Shaping a minibinder against a DUF721 protein

A tyrosine stands out from a helix of our target, a DUF721 domain-containing protein from Bacteroidales. It offers a partner both a broad ring to lean on and a hydroxyl group for hydrogen bonding. The structures here are computer models, so every effect on binding is a prediction rather than a measurement.

The target sequence: MDRRETRRVDGVVAEFLHSSGLETPYLQYKLVQAWPNVVDEVIAQSTQALAVREQSLWVRVEVPALRTQLAMMRGQLVQKLNAIVGSIIIYDIKLV

The starting binder, 63 residues long: PSEEEAEALSEIVAEILEFFEAMQRPDEDGNPGPPPSPARRRRIRRARERFFELVDRYLAEQQ

Co-folded model of the target and the binder:
Amino acid sequence: MDRRETRRVDGVVAEFLHSSGLETPYLQYKLVQAWPNVVDEVIAQSTQALAVREQSLWVRVEVPALRTQLAMMRGQLVQKLNAIVGSIIIYDIKLV
Amino acid sequence: PSEEEAEALSEIVAEILEFFEAMQRPDEDGNPGPPPSPARRRRIRRARERFFELVDRYLAEQQ
Repeated sequence: MDRRETRRVDGVVAEFLHSSGLETPYLQYKLVQAWPNVVDEVIAQSTQALAVREQSLWVRVEVPALRTQLAMMRGQLVQKLNAIVGSIIIYDIKLV
Repeated sequence: PSEEEAEALSEIVAEILEFFEAMQRPDEDGNPGPPPSPARRRRIRRARERFFELVDRYLAEQQ
């Protein structure tokens, strides 16, 4: 393989985040942004992922009836979100 | 430089800049926690400057 100093931009950015101590905050940010991708559209429109704090994703639920449904899905959603970002970032989802 | 690489760079730069903006935002609805201190703001600003230097170096290496 003939390479002259070819680095993909994603690898360069990942190295920057790591060396700058920003990797974890960035992965938390991406995890929050991924919330609409792991729930159906109705749930996405009635909830808002707020932040990762103390290894939990905090989600505001605008329709109280969805709280029970989301609580039942919590373990599955944790796994999907961590898989999307490629690291285990959260262990729980807090519904507020 | 291919169109595909230019688009990938633009997407990643935009995402990282949005991330820097989110880190600088005062604590508001949906982001529990104290507002960033002056020291934290300086750290973030410095990191953003280094990111642009990295991007410039990457682009220079693509020639």

That tyrosine is the target's Y26. The binder has two helices joined by a loop, and its first helix meets the tyrosine through E15, I16 and F19. On its second helix, F51 and L54 rest against the target's F16, while Y58 covers the target's V9 and V12. All substitutions are in the binder, and each round starts from the best design so far and is judged against it.

Round 1 tries F19->Y + R50->E. The binder's F19 nestles among the target's L22, P25, Y26 and Y29, while R50, on the second helix, grazes the target's F16. Should the pair be adopted, the target is predicted to be held far more weakly, so it is dropped. The model finds no reliable placement for the binder. An added hydroxyl may suit that greasy pocket poorly, but the charge reversal could also matter.

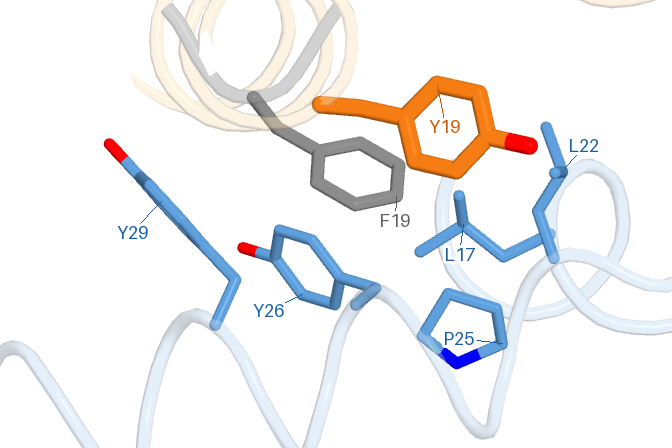
F19->Y, with the old side chain in gray, the new one in orange, and the target's L17, L22, P25, Y26 and Y29 in blue. Throughout, dashed lines are the polar contacts of just the one model drawn; the discussion ignores those that don't recur across predictions.

Round 2 makes N31->I in the loop, where the asparagine just brushes the target's A51. Predicted affinity after this substitution is greatly improved, and it is carried forward. The isoleucine lies against L50 and W58 on the target's strands. Nearby, the binder's D27 gains a salt bridge to the target's R53, and its E28 meets the target's L50 and pairs with R60. A hydrophobic anchor probably settles the loop where its acids can reach those arginines.

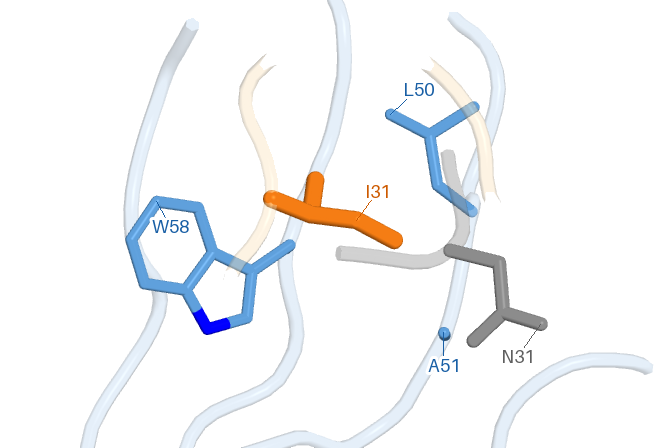
N31->I beside the target's L50, A51 and W58.

Round 3 combines F19->Q + Y58->F, changing the ring beside the target's Y26 and Y29 and the ring over its V9 and V12. Computed affinity shows a steep decline from the best design so far, and neither is kept. No trustworthy complex emerges. A polar amide likely replaces F19 poorly, though the hydroxyl lost from position 58 cannot be ruled out.

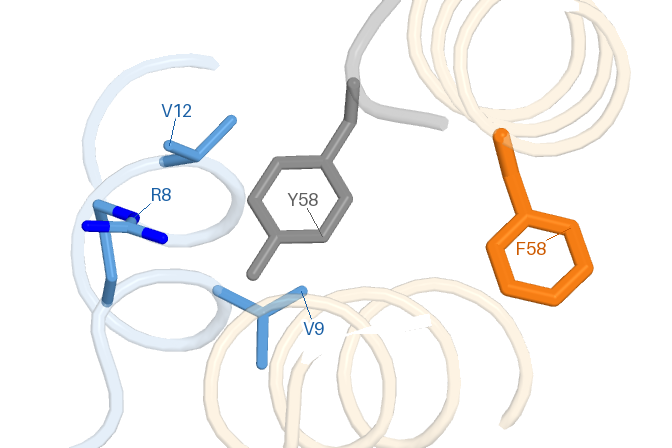
Y58->F near the target's R8, V9 and V12.

Round 4 tests E15->Y + E28->I + F51->L. The binder's E15 hydrogen-bonds to the target's Y26 and pairs with its K30, E28 engages the target's L50 and R60, and F51 leans on the target's F16. In the model, the trio appears highly detrimental to binding and is set aside. The binder's position becomes uncertain, perhaps because two salt bridges and an aromatic ring go at once.

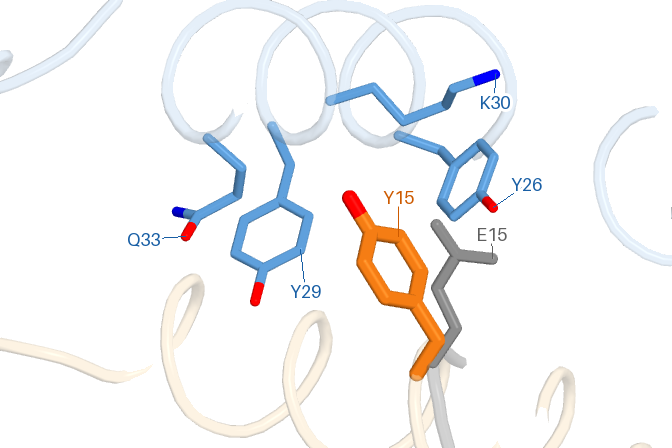
E15->Y with the target's Y26, Y29, K30 and Q33.

Round 5 brings R43->I + R50->A to the second helix, where the arginines skim the target's G21 and F16, respectively. With both applied, binding is expected to be roughly maintained, and the design stays as it was. The isoleucine finds no lasting partner and the alanine still only skims the target's F16, suggesting that neither arginine contributes much.

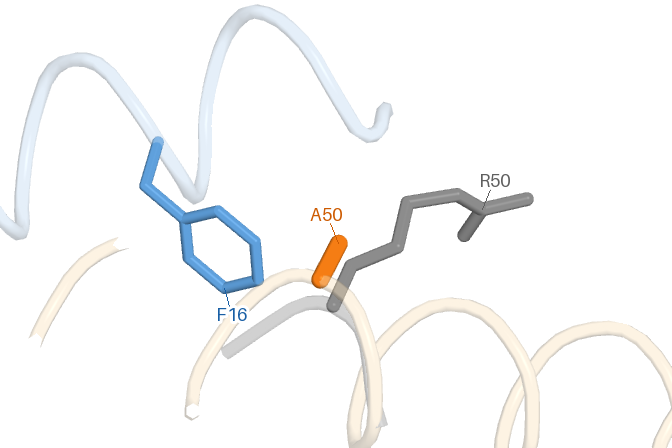
R50->A next to the target's F16.

Round 6 tries A47->Q + R50->Q. The alanine lightly touches the target's F16 and L22, and the arginine lightly touches that same F16. Should these be adopted, the model expects the target to be held more tightly, so both join the design. The binder's Q47 hydrogen-bonds to the backbone of the target's S20 and rests on its L22, while Q50 stays peripheral. The longer, polar reach at position 47 is a plausible explanation, although it is not tested alone.

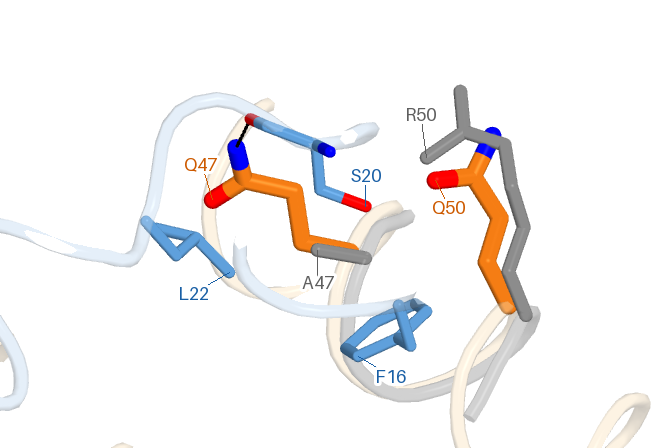
A47->Q + R50->Q alongside the target's F16, S20 and L22.

Round 7 pairs E18->G + P32->E. On the first helix, E18 grazes the target's Y29. In the loop, P32 lies against the target's R53, E54 and W58, with a backbone hydrogen bond to that arginine. Modelled affinity afterward is reduced, and the pair is discarded. The new glutamate keeps the hydrogen bond but loses the packing. The binder's E28 also lets go of the target's L50 and R60, with its neighbor D29 taking over the salt bridge. The loop may miss proline's rigid ring, and glycine may loosen the helix.

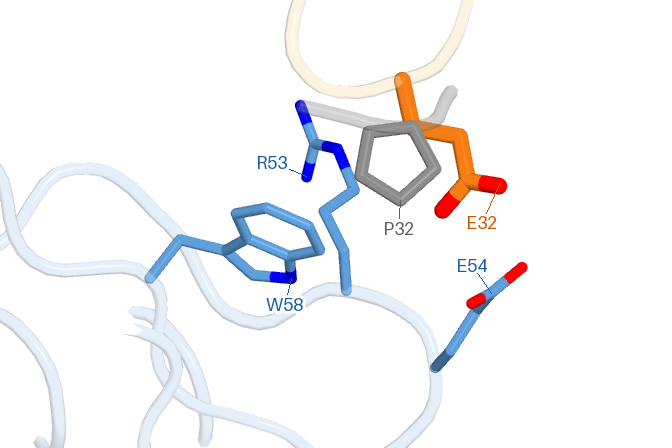
P32->E with the target's R53, E54 and W58.

Round 8 makes A8->R + E11->L + P32->E. Early in the first helix, A8 brushes the target's V9 and E11 has no stable partner, while P32 sits on the target's R53, E54 and W58. Predicted affinity marks a sharp decline from the best design so far, which stands. With no dependable bound structure, contacts cannot explain the drop.

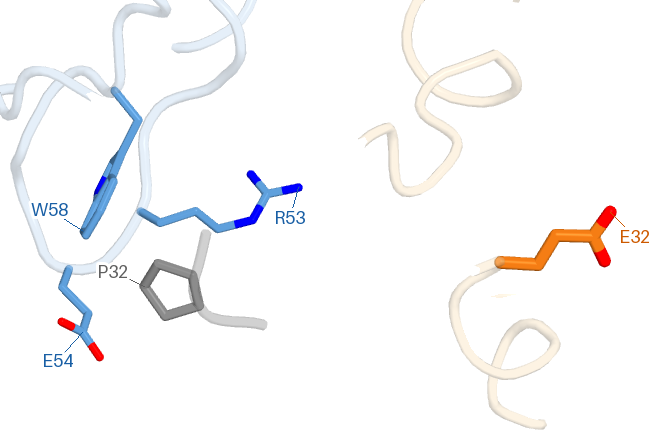
P32->E shown against the target's R53, E54 and W58.

Round 9 tests S2->R + F19->V + E28->I. The serine barely reaches the target's E5, F19 fills its pocket around the target's Y26, and E28 meets the target's L50 and R60. The set appears very detrimental to predicted binding and is left behind. Valine keeps the target's P25, Y26 and Y29 but misses its L22, and isoleucine keeps the target's L50 but cannot form a salt bridge. The binder's D27 and P32 also lose their polar links to the target's R53. An underfilled pocket and a loosened loop may both contribute.

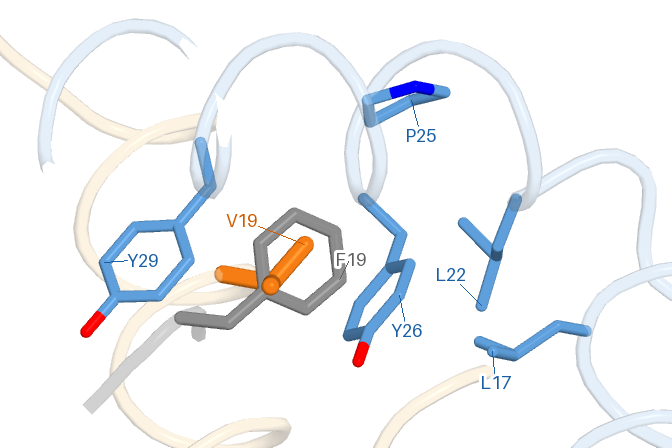
F19->V among the target's L17, L22, P25, Y26 and Y29.

Round 10 applies E15->G + E18->L + F19->V to the stretch of helix facing the target's Y26 and Y29, including the salt bridge to its K30. With these applied, computed binding is greatly reduced, so none is retained. The model cannot place the binder with confidence. Shrinking two side chains that hold the target's Y26 is a likely cause.

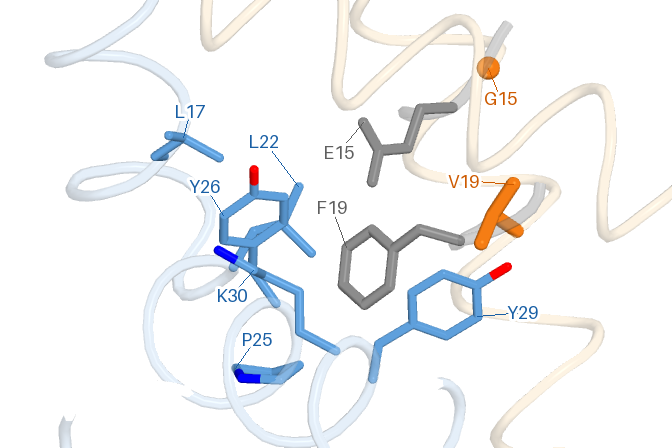
F19->V + E15->G with the target's L17, L22, P25, Y26, Y29 and K30.

Round 11 tries E5->I + P32->T + Y58->Q. The binder's E5 now sits against the target's like-charged E5, P32 covers the target's R53, E54 and W58, and Y58 covers the target's V9 and V12. Should all three be adopted, the predicted hold on the target will be much weaker, so they are dropped. Isoleucine touches the target's M1 and E5, threonine shifts to its A51, and glutamine retains only its V12. The loop rearranges, gaining some contacts and losing others. Lost packing seems to outweigh any relief from charge repulsion.

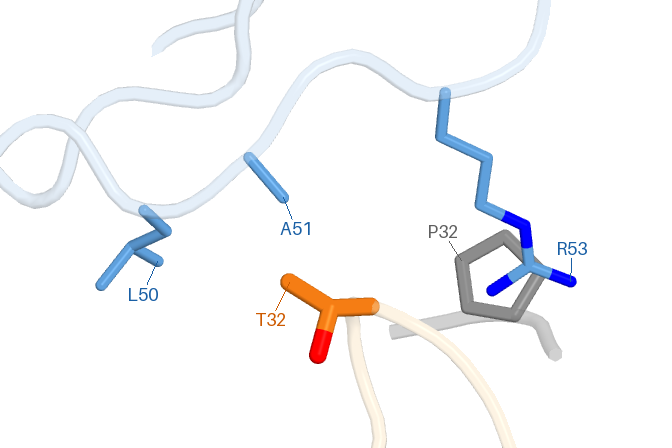
P32->T near the target's L50, A51 and R53.

Round 12 combines E18->I + F19->Y, at the fringe of the target's Y29 and in the pocket beside it. Expected affinity after the pair is far lower, and it is not kept. No convincing complex forms in the model. Both variants with tyrosine at position 19 fare this way, which casts suspicion on the hydroxyl without isolating it.

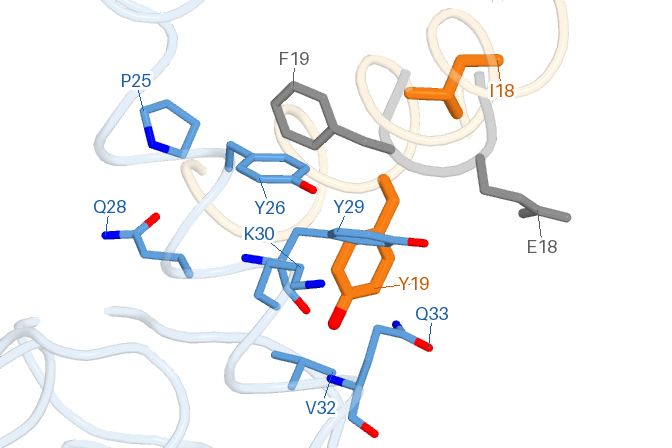
F19->Y + E18->I with the target's P25, Y26, Q28, Y29, K30, V32 and Q33.

Round 13 makes L9->Y alone, where the first helix rests on the target's V9. The prediction is a decline in affinity from the best design so far, so leucine stays. Tyrosine touches the same valine, so the contacts do not explain the loss. Its ring may simply be too bulky here.

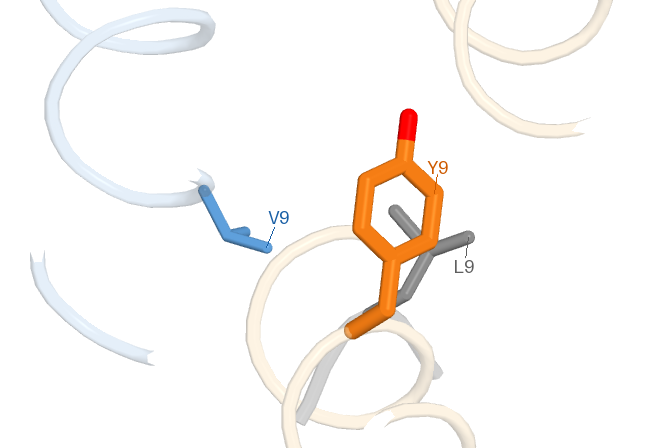
L9->Y beside the target's V9.

Round 14 tests P1->S + A8->R + L9->V. The proline has no regular contact, while A8 brushes the target's V9 and L9 presses on it. The combination appears beneficial to modelled binding and is carried forward. The new arginine lies along the target's V9 and D10 and forms a salt bridge with the aspartate, while the smaller valine preserves leucine's contact. The binder's I12 also reaches the target's D10, Q50 settles on the target's F16, and Y58 hydrogen-bonds to the backbone of the target's V9. Charge pairing and a closer fit probably help, but the credit belongs to the set.

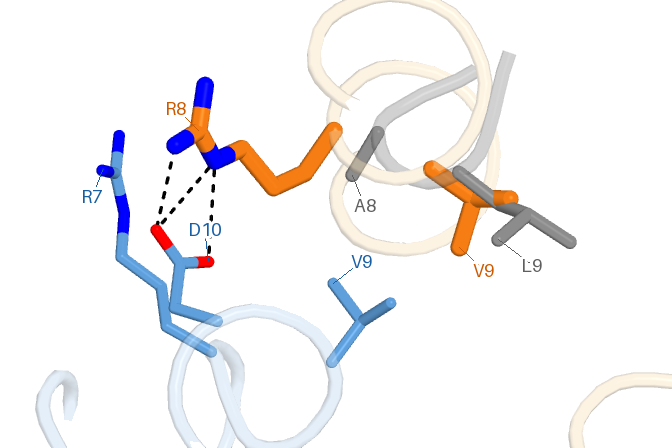
A8->R + L9->V with the target's R7, V9 and D10.

Round 15 applies E18->G + P32->E to this updated design. The binder's E18 now rests fully on the target's Y29, and P32 still covers the target's R53, E54 and W58. With the pair applied, binding is predicted to be sharply reduced, and it is rejected. No reliable arrangement is found. There may now be more to lose at position 18 than in round 7.

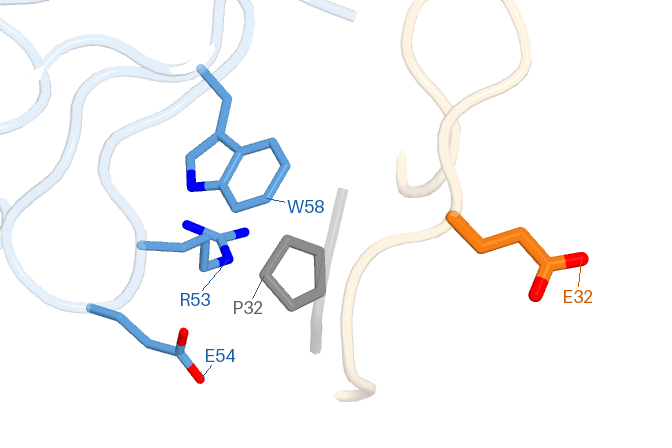
P32->E beside the target's R53, E54 and W58.

Round 16 tries I12->L + E18->G + P32->E, changing those same two residues and the isoleucine that spans the target's V9, D10 and V13. Should these be adopted, the target is expected to be held far more weakly, so none stays. The binder again lacks a clear placement. Since the other two substitutions do this without it, we learn little about leucine.

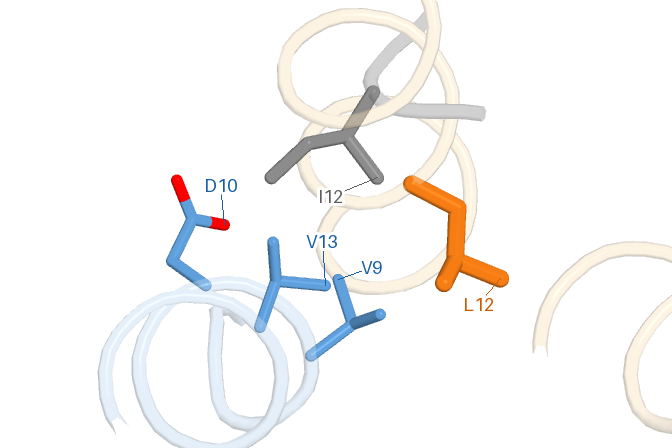
I12->L near the target's V9, D10 and V13.

Round 17 makes S1->D at the binder's tip, which has no steady hold on the target. Computed affinity after the substitution is essentially unchanged, and serine remains. Aspartate finds no partner either, which is probably why its charge matters so little.

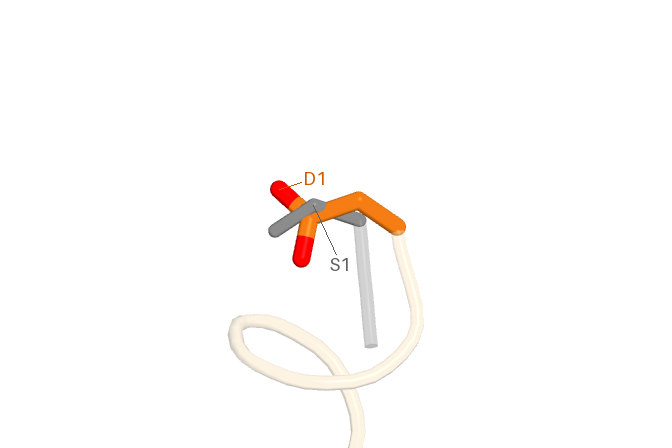
S1->D, with no target residue near enough to draw.

Round 18 combines I12->L + I16->V + E53->A. The binder's I12 spans the target's V9, D10 and V13, I16 meets the target's V13, L17 and Y26, and E53, on the second helix, has no consistent contact. The set appears about inconsequential for predicted binding and is not taken up. Leucine keeps the same partners, valine keeps only the target's Y26, and the binder's R8 loses its packing against the target's D10. The contacts do not show why these losses cost so little.

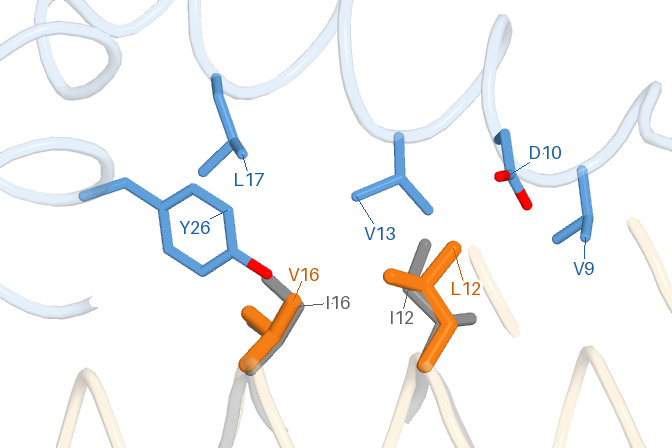
I12->L + I16->V with the target's V9, D10, V13, L17 and Y26.

Round 19 tests P32->E alone, replacing the proline that lies on the target's R53, E54 and W58. Modelled affinity records a large decline from the best design so far, so proline stays. Glutamate makes no lasting contact, the binder's E28 slips off the target's L50, and its E15 loses the target's K30. This substitution is thus sufficient for a large predicted loss, probably because a flexible, charged side chain cannot reproduce proline's shape and packing.

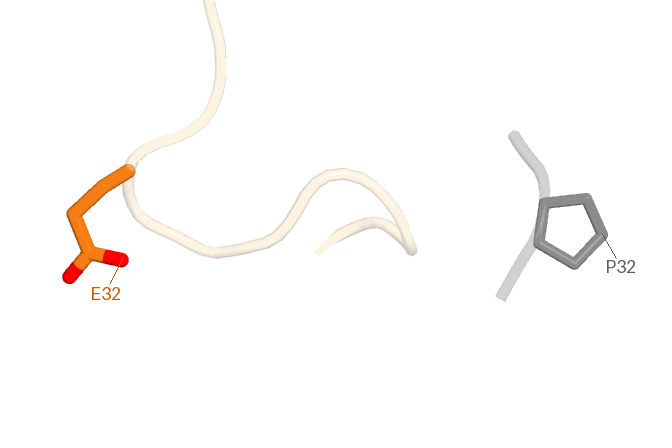
P32->E, with no target residue within drawing range.

The best design overall comes from round 14 and is predicted to bind far better than the start. It carries P1->S + A8->R + L9->V + N31->I + A47->Q + R50->Q.

Its sequence: SSEEEAERVSEIVAEILEFFEAMQRPDEDGIPGPPPSPARRRRIRRQREQFFELVDRYLAEQQ

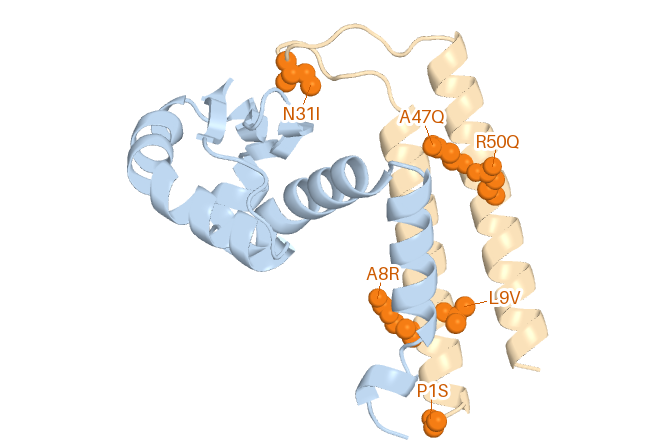
The whole final complex, with the target in pale blue, the binder in pale orange, and side chains that differ from the start as orange spheres.

The predictions favor a binder that covers the target's helices and also grips its strands. The clearest evidence is in the binder's loop: a hydrophobic isoleucine at 31 for the target's L50 and W58, and proline at 32 beside it. Acids at 27 and 28 complement the target's R53 and R60.

On the first helix, the favored pattern is phenylalanine at 19, glutamate at 15 for the target's Y26 and K30, arginine at 8 for its D10, and aliphatic side chains at 9, 12 and 16, where modest variation seems tolerated. On the second, it is glutamine at 47 for the backbone of the target's S20, with F51, L54 and Y58 covering the target's hydrophobic helix face. The predictions argue directly against glutamate at 32 and tyrosine at 9. Every variant replacing the binder's F19, E15, E28 or Y58 also fares much worse in the models, though always alongside other substitutions, so those residues are best left in place.